# Reviewing a minibinder for an alpha-isopropylmalate synthase regulatory domain

A tryptophan on a beta strand was the landmark of this binding site, with a tyrosine and two valines nearby and charged residues at the margins. The target was an alpha-isopropylmalate synthase regulatory domain-containing protein from Acrocarpospora phusangensis, and the binder was a helical protein of 76 residues. All structures and binding changes described here came from computer predictions, not from measurements.

Target sequence: EYLGRNEGVGLVAIRAVSGGGAIPDFVAADIRLGDRVTRLEGSGNGPVSAFIDALATIGIEVSVLDYAEHAMSAGSDARAAAYVECRIGERVRWGVGIDTSALAASLQAVLSAVGRATAVLPVRTGASR

Starting binder: MSVEEVLAIIRELLKEGRFREFFDVTFKFMMENPGEDEELLKVLRGGLRTNPEFQKEFIEWIVENYEELTKPPSSN

Backbone model:
């Protein structure tokens, strides 16, 4: 833990590949964990599920319980905002995200919820595969 | 303000269709009282599931209040 300060968790970059039929979605993401950036990869039934799978590889267990997303109607610079409720440990945490990409907004929202829980969960960089 | 008092207020705001006031009161309490928000989240979830206008206004409200919602806790 750093000097009594709670470091944030943030999305740096994301790349997603949509599956089709029997092929799951794949996500590769760079996330900030405190003062480090870590690359994670995961797969699942949808890009958010794939991202949750990626978080599990470093010991962050997240279940999405509820989710709301909507594209803002604004000229040519439309943005998406997302709200999630996630179970992390024994508590439900909420998170929000905004981005021009609906997927990025959703993943930012998940990480927002994770950040609210960070002080009570182990977070390790360099998780093995 | 106690959880019971806030719940009474936000339930009335939801019933009256005063959604932005609902969001202001709900999230102010949840941000000030981490760990005491489970019942408020249930009320919010109910609105999101049953009322498309509530959902639309919530997302717009998030955009308008994003900086505050993502601000780190103030040091004293």
């Amino acid at each position: 833990e750093y000097l009594g300060r709670n470091e944030g968790v943030g999305l740096v970059a994301i790349r997603a590949v949509s599956g089709g039929g029997a092929i799951p979605d794949f996500v590769a993401a760079d996330i900030r964990l405190g003062d480090r950036v870590t690359r994670l990869e995961g797969s699942g039934n949808g890009p958010v599920s794939a991202f949750i799978d990626a978080l599990a590889t470093i010991g962050i267990e997240v279940s999405v319980l509820d989710y709301a997303e909507h594209a803002m109607s604004a000229g040519s610079d439309a943005r998406a905002a997302a709200y999630v409720e996630c179970r992390i440990g024994e508590r439900v945490r909420w998170g929000v995200g905004i981005d021009t990409s609906a997927l990025a907004a959703s993943l930012q929202a998940v990480l927002s919820a994770v950040g609210r829980a960070t002080a009570v969960l182990p977070v390790r960089t360099g998780a093995s595969r | 303000m106690s959880v019971e008092e806030v719940l009474a207020i936000i339930r009335e705001l939801l019933k009256e269709g005063r959604f932005r006031e609902f969001f202001d009161v709900t999230f102010k309490f949840m941000m000030e009282n981490p760990g005491e928000d489970e019942e408020l989240l249930k009320v919010l979830r109910g609105g999101l599931r049953t009322n498309p206008e509530f959902q639309k206004e919530f997302i717009e409200w998030i955009v308008e209040n994003y900086e505050e919602l993502t601000k780190p806790p103030s040091s004293n």

In the starting model, binder residues F27, M30, M31, L41 and L69 gathered around the target's W94, while F27, L44, L48 and F58 met its Y83. The binder's fourth helix extended toward target H70, M72 and V96 to I98. On its third helix, R45 and R49 formed salt bridges with the target's acidic edge at D66 and E85.

Every mutation below was made in the binder. Each design was compared with the parent, meaning the most favorable sequence up to that point.

## 1. Q55K+I59M

Q55K+I59M was predicted to strengthen binding. Both positions lay on the fourth helix. Residue 55 only grazed target A68, whether as glutamine or lysine. I59 had contacted target H70, M72 and A81, and methionine gave up M72 to spread across A68, E69, H70, A81, A82 and Y83. Binder E38 also reached target V92.

A flexible, unbranched side chain plausibly settled more easily onto this alanine-rich patch, although the two mutations were not tested separately. Both were carried forward in the new parent.

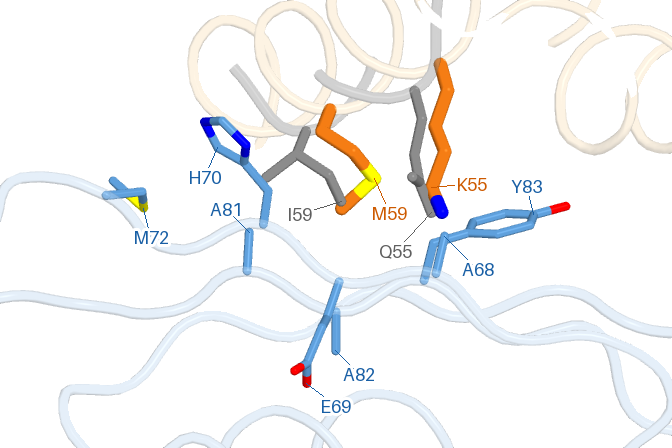
Binder I59M and Q55K with target A68, E69, H70, M72, A81, A82 and Y83, with old side chains in gray, new ones in orange and target residues in blue. Only one of the repeated predictions is pictured each time, with dashes for its possible hydrogen bonds; the discussion ignores those that don't recur across predictions.

## 2. L7I+I62V

With L7I+I62V, the modelled interaction was essentially unchanged. Position 7, on the first helix, made no lasting target contact in either form. On the fourth helix, I62 had bridged target Y83 and V96, whereas the shorter valine reached only V96. Binder R45 also stopped resting against target D66. The position appeared to tolerate a slightly smaller hydrophobic residue, but the parent was retained.

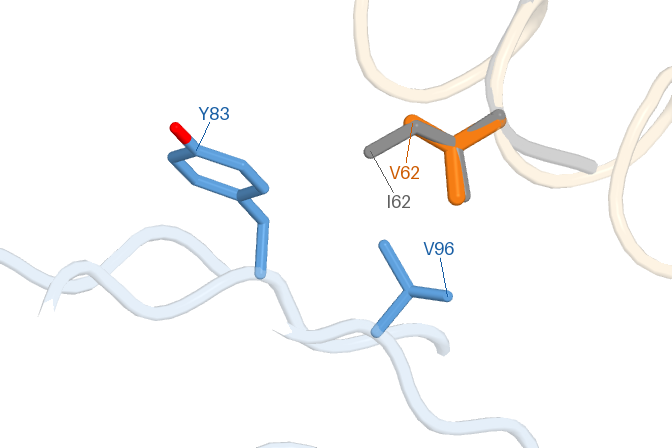
Binder I62V beside target Y83 and V96.

## 3. R49K+T70K

R49K+T70K had no clear predicted effect. Lysine kept the positive charge at position 49 but lost the salt bridge to target D66. T70 had brushed target V96 and R116, and K70 brushed only V96, while binder P73 gained contact with R116. The R49 bridge therefore seemed dispensable, perhaps because exposed ion pairs compete with water. Neither mutation was kept.

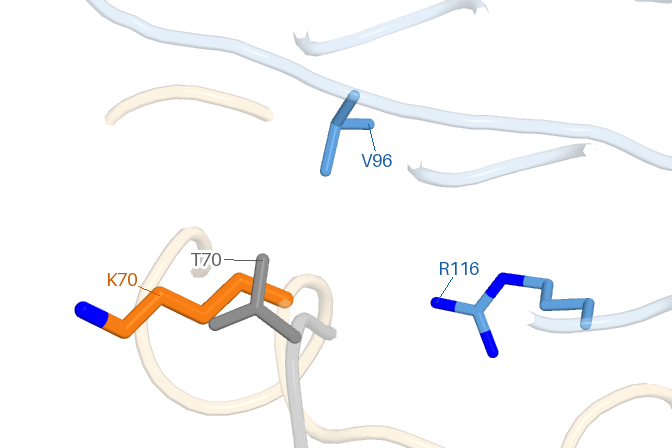
Binder T70K near target V96 and R116.

## 4. F27H+L41M

F27H+L41M was predicted to bind far more weakly. F27, on the second helix, had lain against target Y83 and W94, but histidine held neither. On the third helix, M41 preserved the leucine's contacts with target E85, V92 and W94 and added R93. Binder D37 formed a salt bridge with R93, while binder M31 lost W94.

Replacing phenylalanine with a smaller, more polar ring probably left the target's aromatics poorly covered, though L41M may have contributed. The design was set aside.

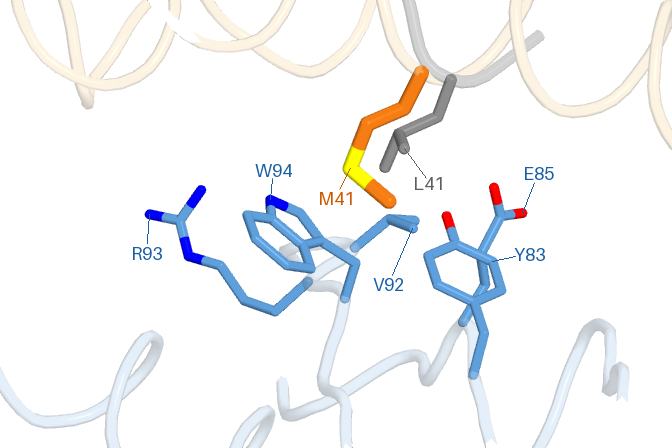
Binder L41M among target Y83, E85, V92, R93 and W94.

## 5. F27E+L41F

The predicted effect of F27E+L41F was strongly negative. E27 still touched target W94 and formed a salt bridge with R116, but it lost Y83. F41 kept the leucine's partners and added target R93. Once again, binder D37 paired with R93 and binder M31 came away from W94.

The new ion pairs did not rescue the design. A likely cost was placing a carboxylate in a hydrophobic cluster, possibly compounded by extra bulk at position 41. The parent stayed in place.

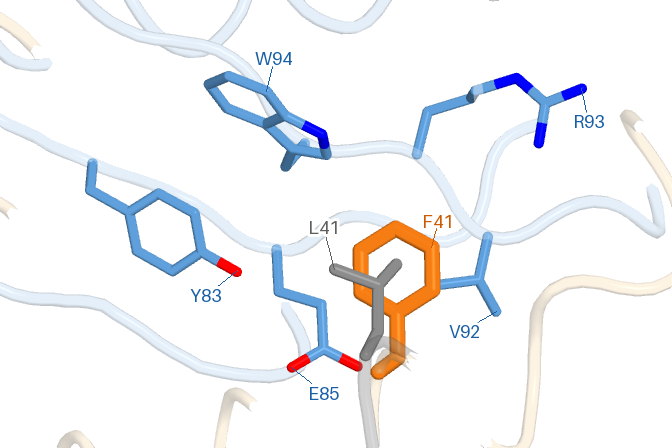
Binder L41F with target Y83, E85, V92, R93 and W94.

## 6. F27N+R49I

F27N+R49I was expected to hurt binding severely. The binder could not be placed reliably on the target, so its new contacts were unknown. The mutations removed the ring that had covered target Y83 and W94 and the charge that had paired with D66. Because design 3 had tolerated losing that salt bridge, the small, polar N27 was the likelier cause. Both mutations were dropped.

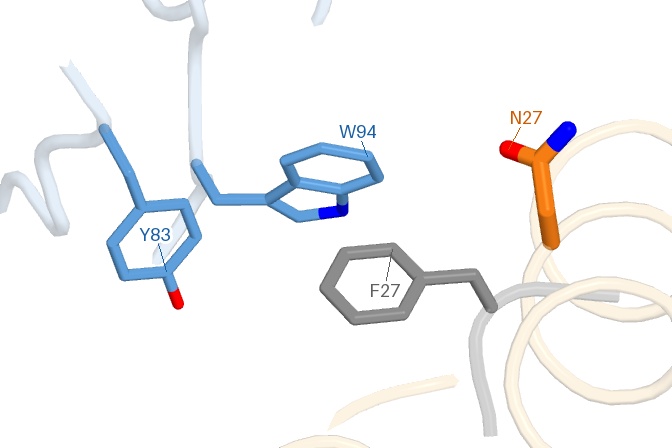
Binder F27N, drawn with target Y83 and W94.

## 7. L41W+P73M

The modelled interaction became much weaker with L41W+P73M. W41 contacted target E85, V92, R93 and W94, but neighboring contacts disappeared: binder E38 lost V92, L44 lost Y83 and R45 no longer rested on D66. In the binder's tail, methionine gave up the light touch of P73 on target A119.

This pattern suggested that the large indole had pushed the third helix out of its seat, although removing the proline could also have mattered. The design was not pursued.

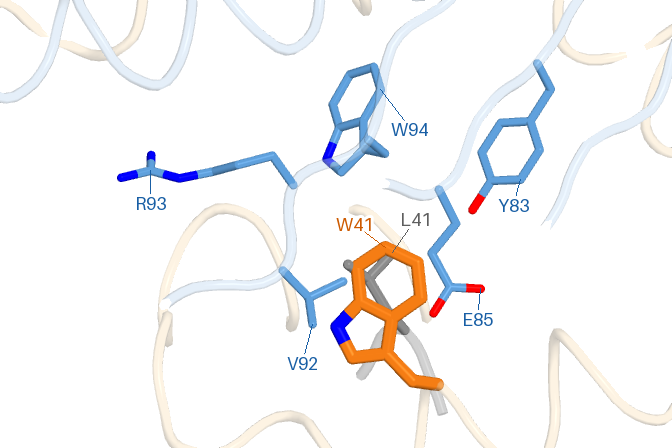
Binder L41W alongside target Y83, E85, V92, R93 and W94.

## 8. M59F+P72Y

M59F+P72Y was predicted to bind about as well as the parent. F59 covered the same target residues as methionine, A68 to H70 and A81 to Y83, so that patch apparently had room for a ring. In the tail, P72 had made no persistent contact, whereas tyrosine reached target N6, G8, S112, G115 and R116. The added surface brought no net predicted gain, perhaps because pinning down a flexible tail has its own cost. The parent was kept.

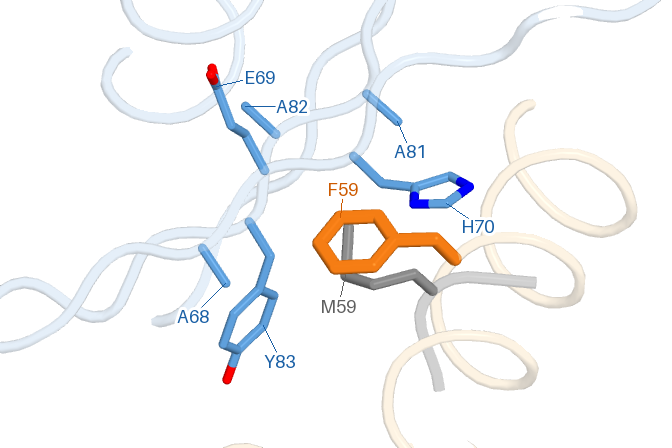
Binder M59F over target A68, E69, H70, A81, A82 and Y83.

## 9. L44I+M59L

For L44I+M59L, the predicted effect was neutral. I44, on the third helix, met target Y83 as leucine had. L59 retained target A68, E69, H70 and A81 but fell short of A82 and Y83. Binder L48 gained A68, and binder F27 lost Y83. The full reach of methionine thus did not appear essential, and the parent remained the same.

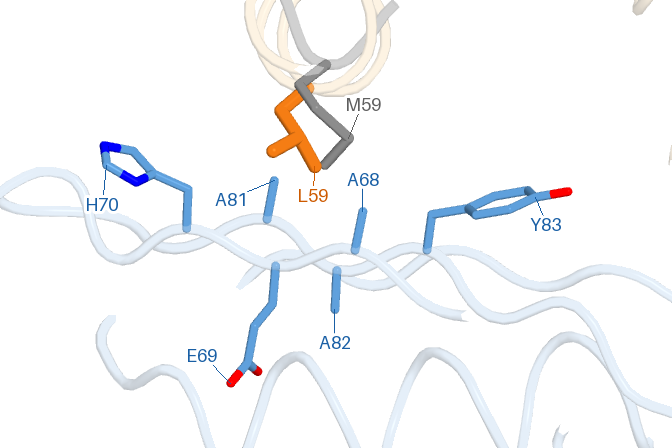
Binder M59L with target A68, E69, H70, A81, A82 and Y83.

## 10. F27L+Y66K

F27L+Y66K was predicted to weaken binding. L27 kept target W94 but not Y83. On the fourth helix, Y66 had lain along target V96, G97 and I98 and hydrogen-bonded to the I98 backbone. Lysine kept only a contact with I98, without that bond. Binder E38 also lost target V92.

A tyrosine offers both a flat surface and a hydroxyl to a strand, and losing these may explain the decline. The smaller residue at 27 could have shared the blame. Neither change was carried forward.

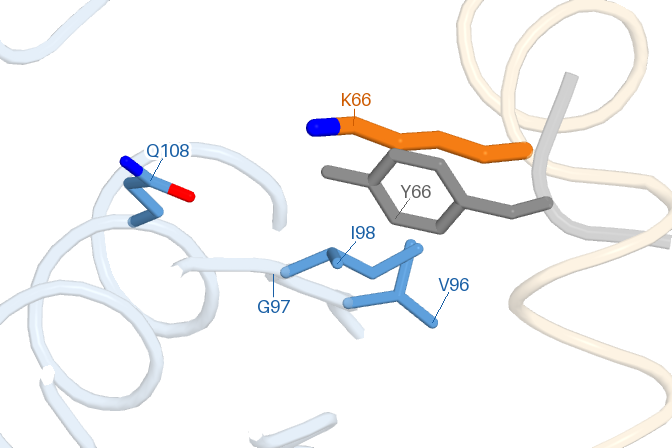
Binder Y66K near target V96, G97, I98 and Q108.

## 11. F27T+L44A

A large drop in binding was predicted for F27T+L44A. Neither small side chain maintained contact with the target, where F27 had met Y83 and W94 and L44 had met Y83. Binder M31 also lost W94, and L41 lost target E85. Shrinking both residues probably hollowed out the hydrophobic cluster over the aromatics. The design was discarded.

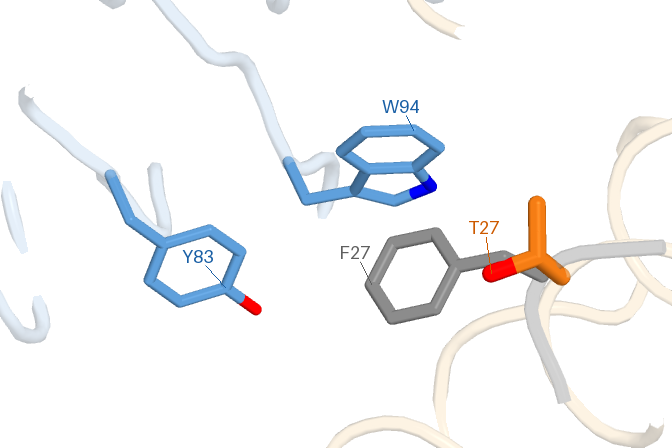
Binder F27T with target Y83 and W94.

## 12. F27W+M59I

With F27W+M59I, the modelled interaction got weaker. W27 preserved contact with both target Y83 and W94, though binder L41 lost E85. I59 touched only target A68 and H70, much less of the patch than methionine had covered.

The return to isoleucine undid part of design 1 and could account for the decline, so the result did not establish that tryptophan was harmful at 27. The parent was retained.

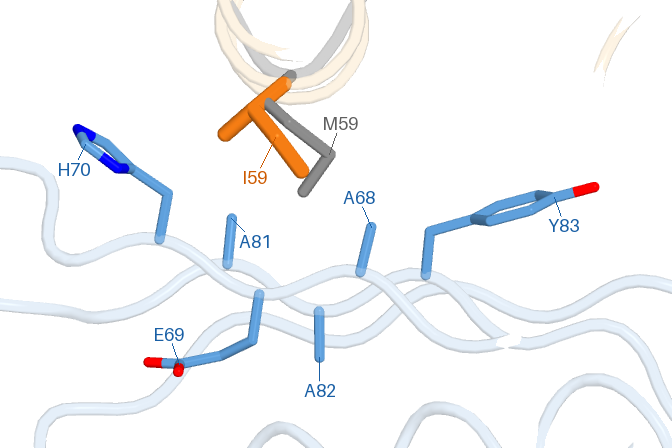
Binder M59I beside target A68, E69, H70, A81, A82 and Y83.

## 13. F58R+M59T

F58R+M59T was predicted to bind much more weakly. No trustworthy arrangement of the complex emerged. In the parent, F58 had rested against target Y83, and M59 had covered the adjoining patch. Replacing them with a charged residue and a short polar one presumably stripped the fourth helix of much of its hydrophobic face, but their separate effects were unknown. Both were rejected.

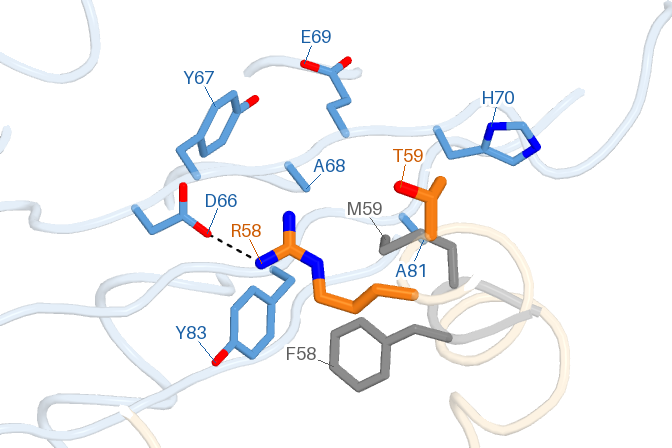
Binder F58R and M59T, drawn with target D66, Y67, A68, E69, H70, A81 and Y83.

## 14. F58Y+L69Q

F58Y+L69Q was expected to hurt binding greatly. Here too, the binder's placement was too uncertain to interpret. F58 had contacted target Y83, while L69 had touched W94 and V96 and made a backbone hydrogen bond to R116. Glutamine could in principle keep a backbone bond, so the more plausible problem was adding polar groups at two hydrophobic contacts. The parent was unchanged.

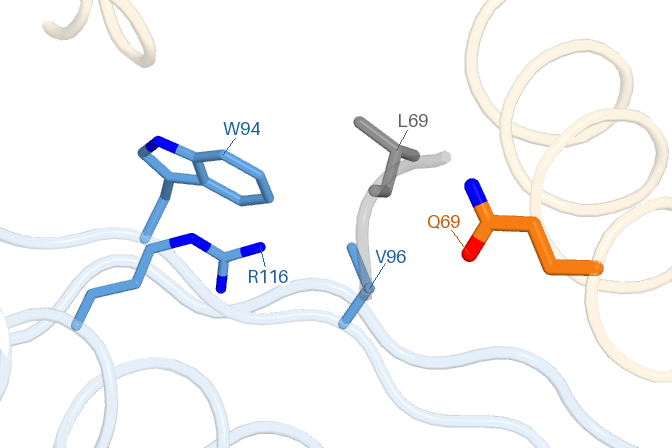
Binder L69Q, with the variant superimposed on the parent's pose, near target W94, V96 and R116.

## 15. R45E+V63E

R45E+V63E had a strongly negative predicted effect. R45 had lain against target D66 and formed a salt bridge with E85, and glutamate put a negative charge close to both acids. E63 kept the valine's contact with target M72, added I98 and paired with R79. Elsewhere, binder R49 lost its bridge to D66, and L41 lost V92.

Repulsion at the acidic edge was the likeliest explanation, and the new ion pair did not offset the losses. The design was set aside.

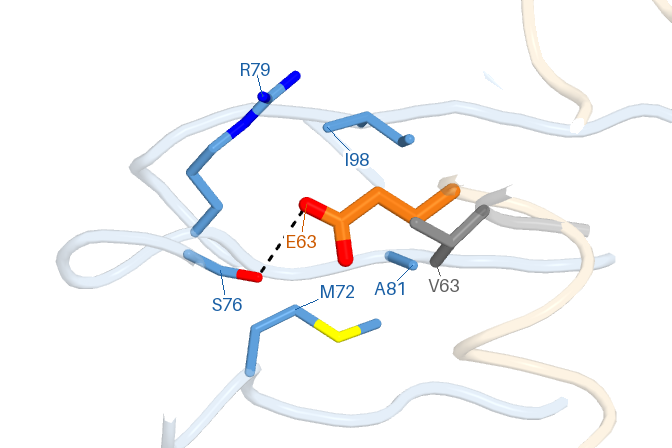
Binder V63E among target M72, S76, R79, A81 and I98.

## 16. R45Y+Y66S

Predicted binding fell sharply with R45Y+Y66S. The model gave no dependable binding orientation. Tyrosine at 45 lacked the charge that had complemented target E85, and serine at 66 was presumably too short to cover V96 to I98 or reach the I98 backbone. Either loss could have been responsible, and neither mutation was kept.

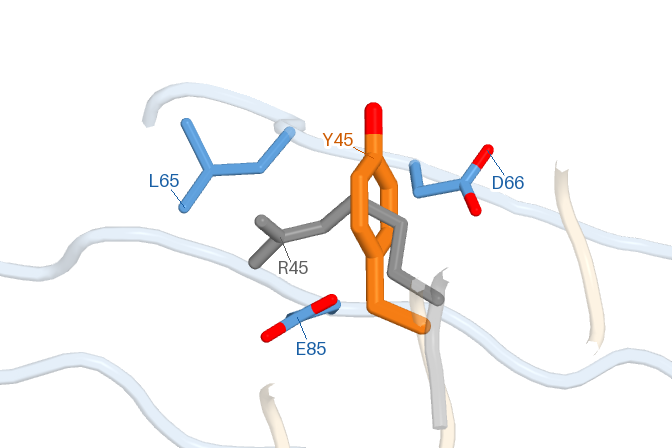
Binder R45Y, drawn with target L65, D66 and E85.

## 17. L7I+L14Y

L7I+L14Y was predicted to bind more tightly. Both positions lay on the first helix, and neither engaged the target consistently before or after mutation. Binder F27 and L44 even lost contact with target Y83, so the contacts did not explain the gain.

A subtle change in the packing of the binder's own helices was one possibility. L7I had appeared in the neutral design 2, which hinted at a role for L14Y without isolating it. Both mutations were kept.

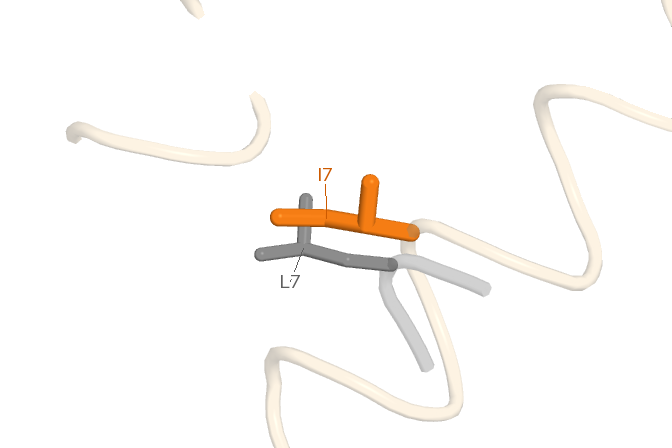
Binder L7I, with no target residue close enough to be drawn.

## The final design

Design 17 was the best overall, carrying L7I+L14Y+Q55K+I59M relative to the start. Its interface was modelled with confidence, and it was predicted to bind more tightly than the starting binder.

Final binder: MSVEEVIAIIRELYKEGRFREFFDVTFKFMMENPGEDEELLKVLRGGLRTNPEFKKEFMEWIVENYEELTKPPSSN

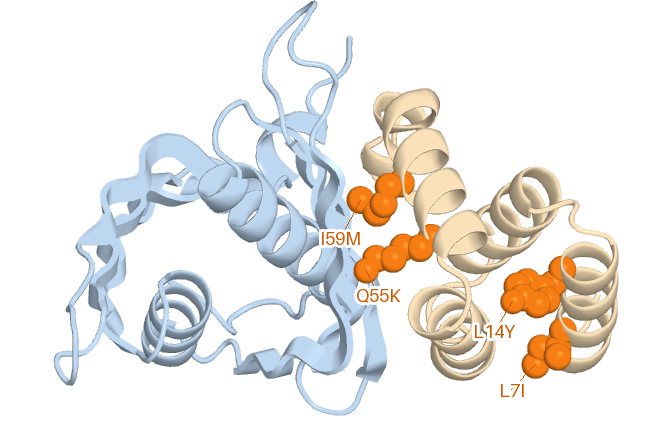
The final complex, with the target in pale blue, the binder in pale orange and side chains that differ from the start as orange spheres.

## What the target wants

The predictions favored hydrophobic cover for target W94 and Y83. In the final model, binder F27, M30, M31, L41 and L69 surrounded W94, while L48, F58, M59 and I62 met Y83. Phenylalanine was the safest choice at 27, where every design with a polar or charged replacement suffered a large predicted loss. Leucine at 41 and 69 and phenylalanine at 58 were also worth preserving, although all mutations came in pairs and these preferences remain inferences.

Over target A68 to H70 and A81, the predictions favored methionine at binder position 59, with leucine and phenylalanine tolerated and the beta-branched isoleucine and threonine appearing only in weaker designs. They also favored tyrosine at 66, lying along target V96 to I98, and arginine at 45, facing D66 and E85. The salt bridge from binder R49 seemed optional.

The changes to avoid, on these predictions, were polar or very small residues in the aromatic cluster, extra bulk at 41 and negative charge facing the acidic edge. New peripheral salt bridges never made up for a disturbed center, and added tail contacts brought no net predicted benefit.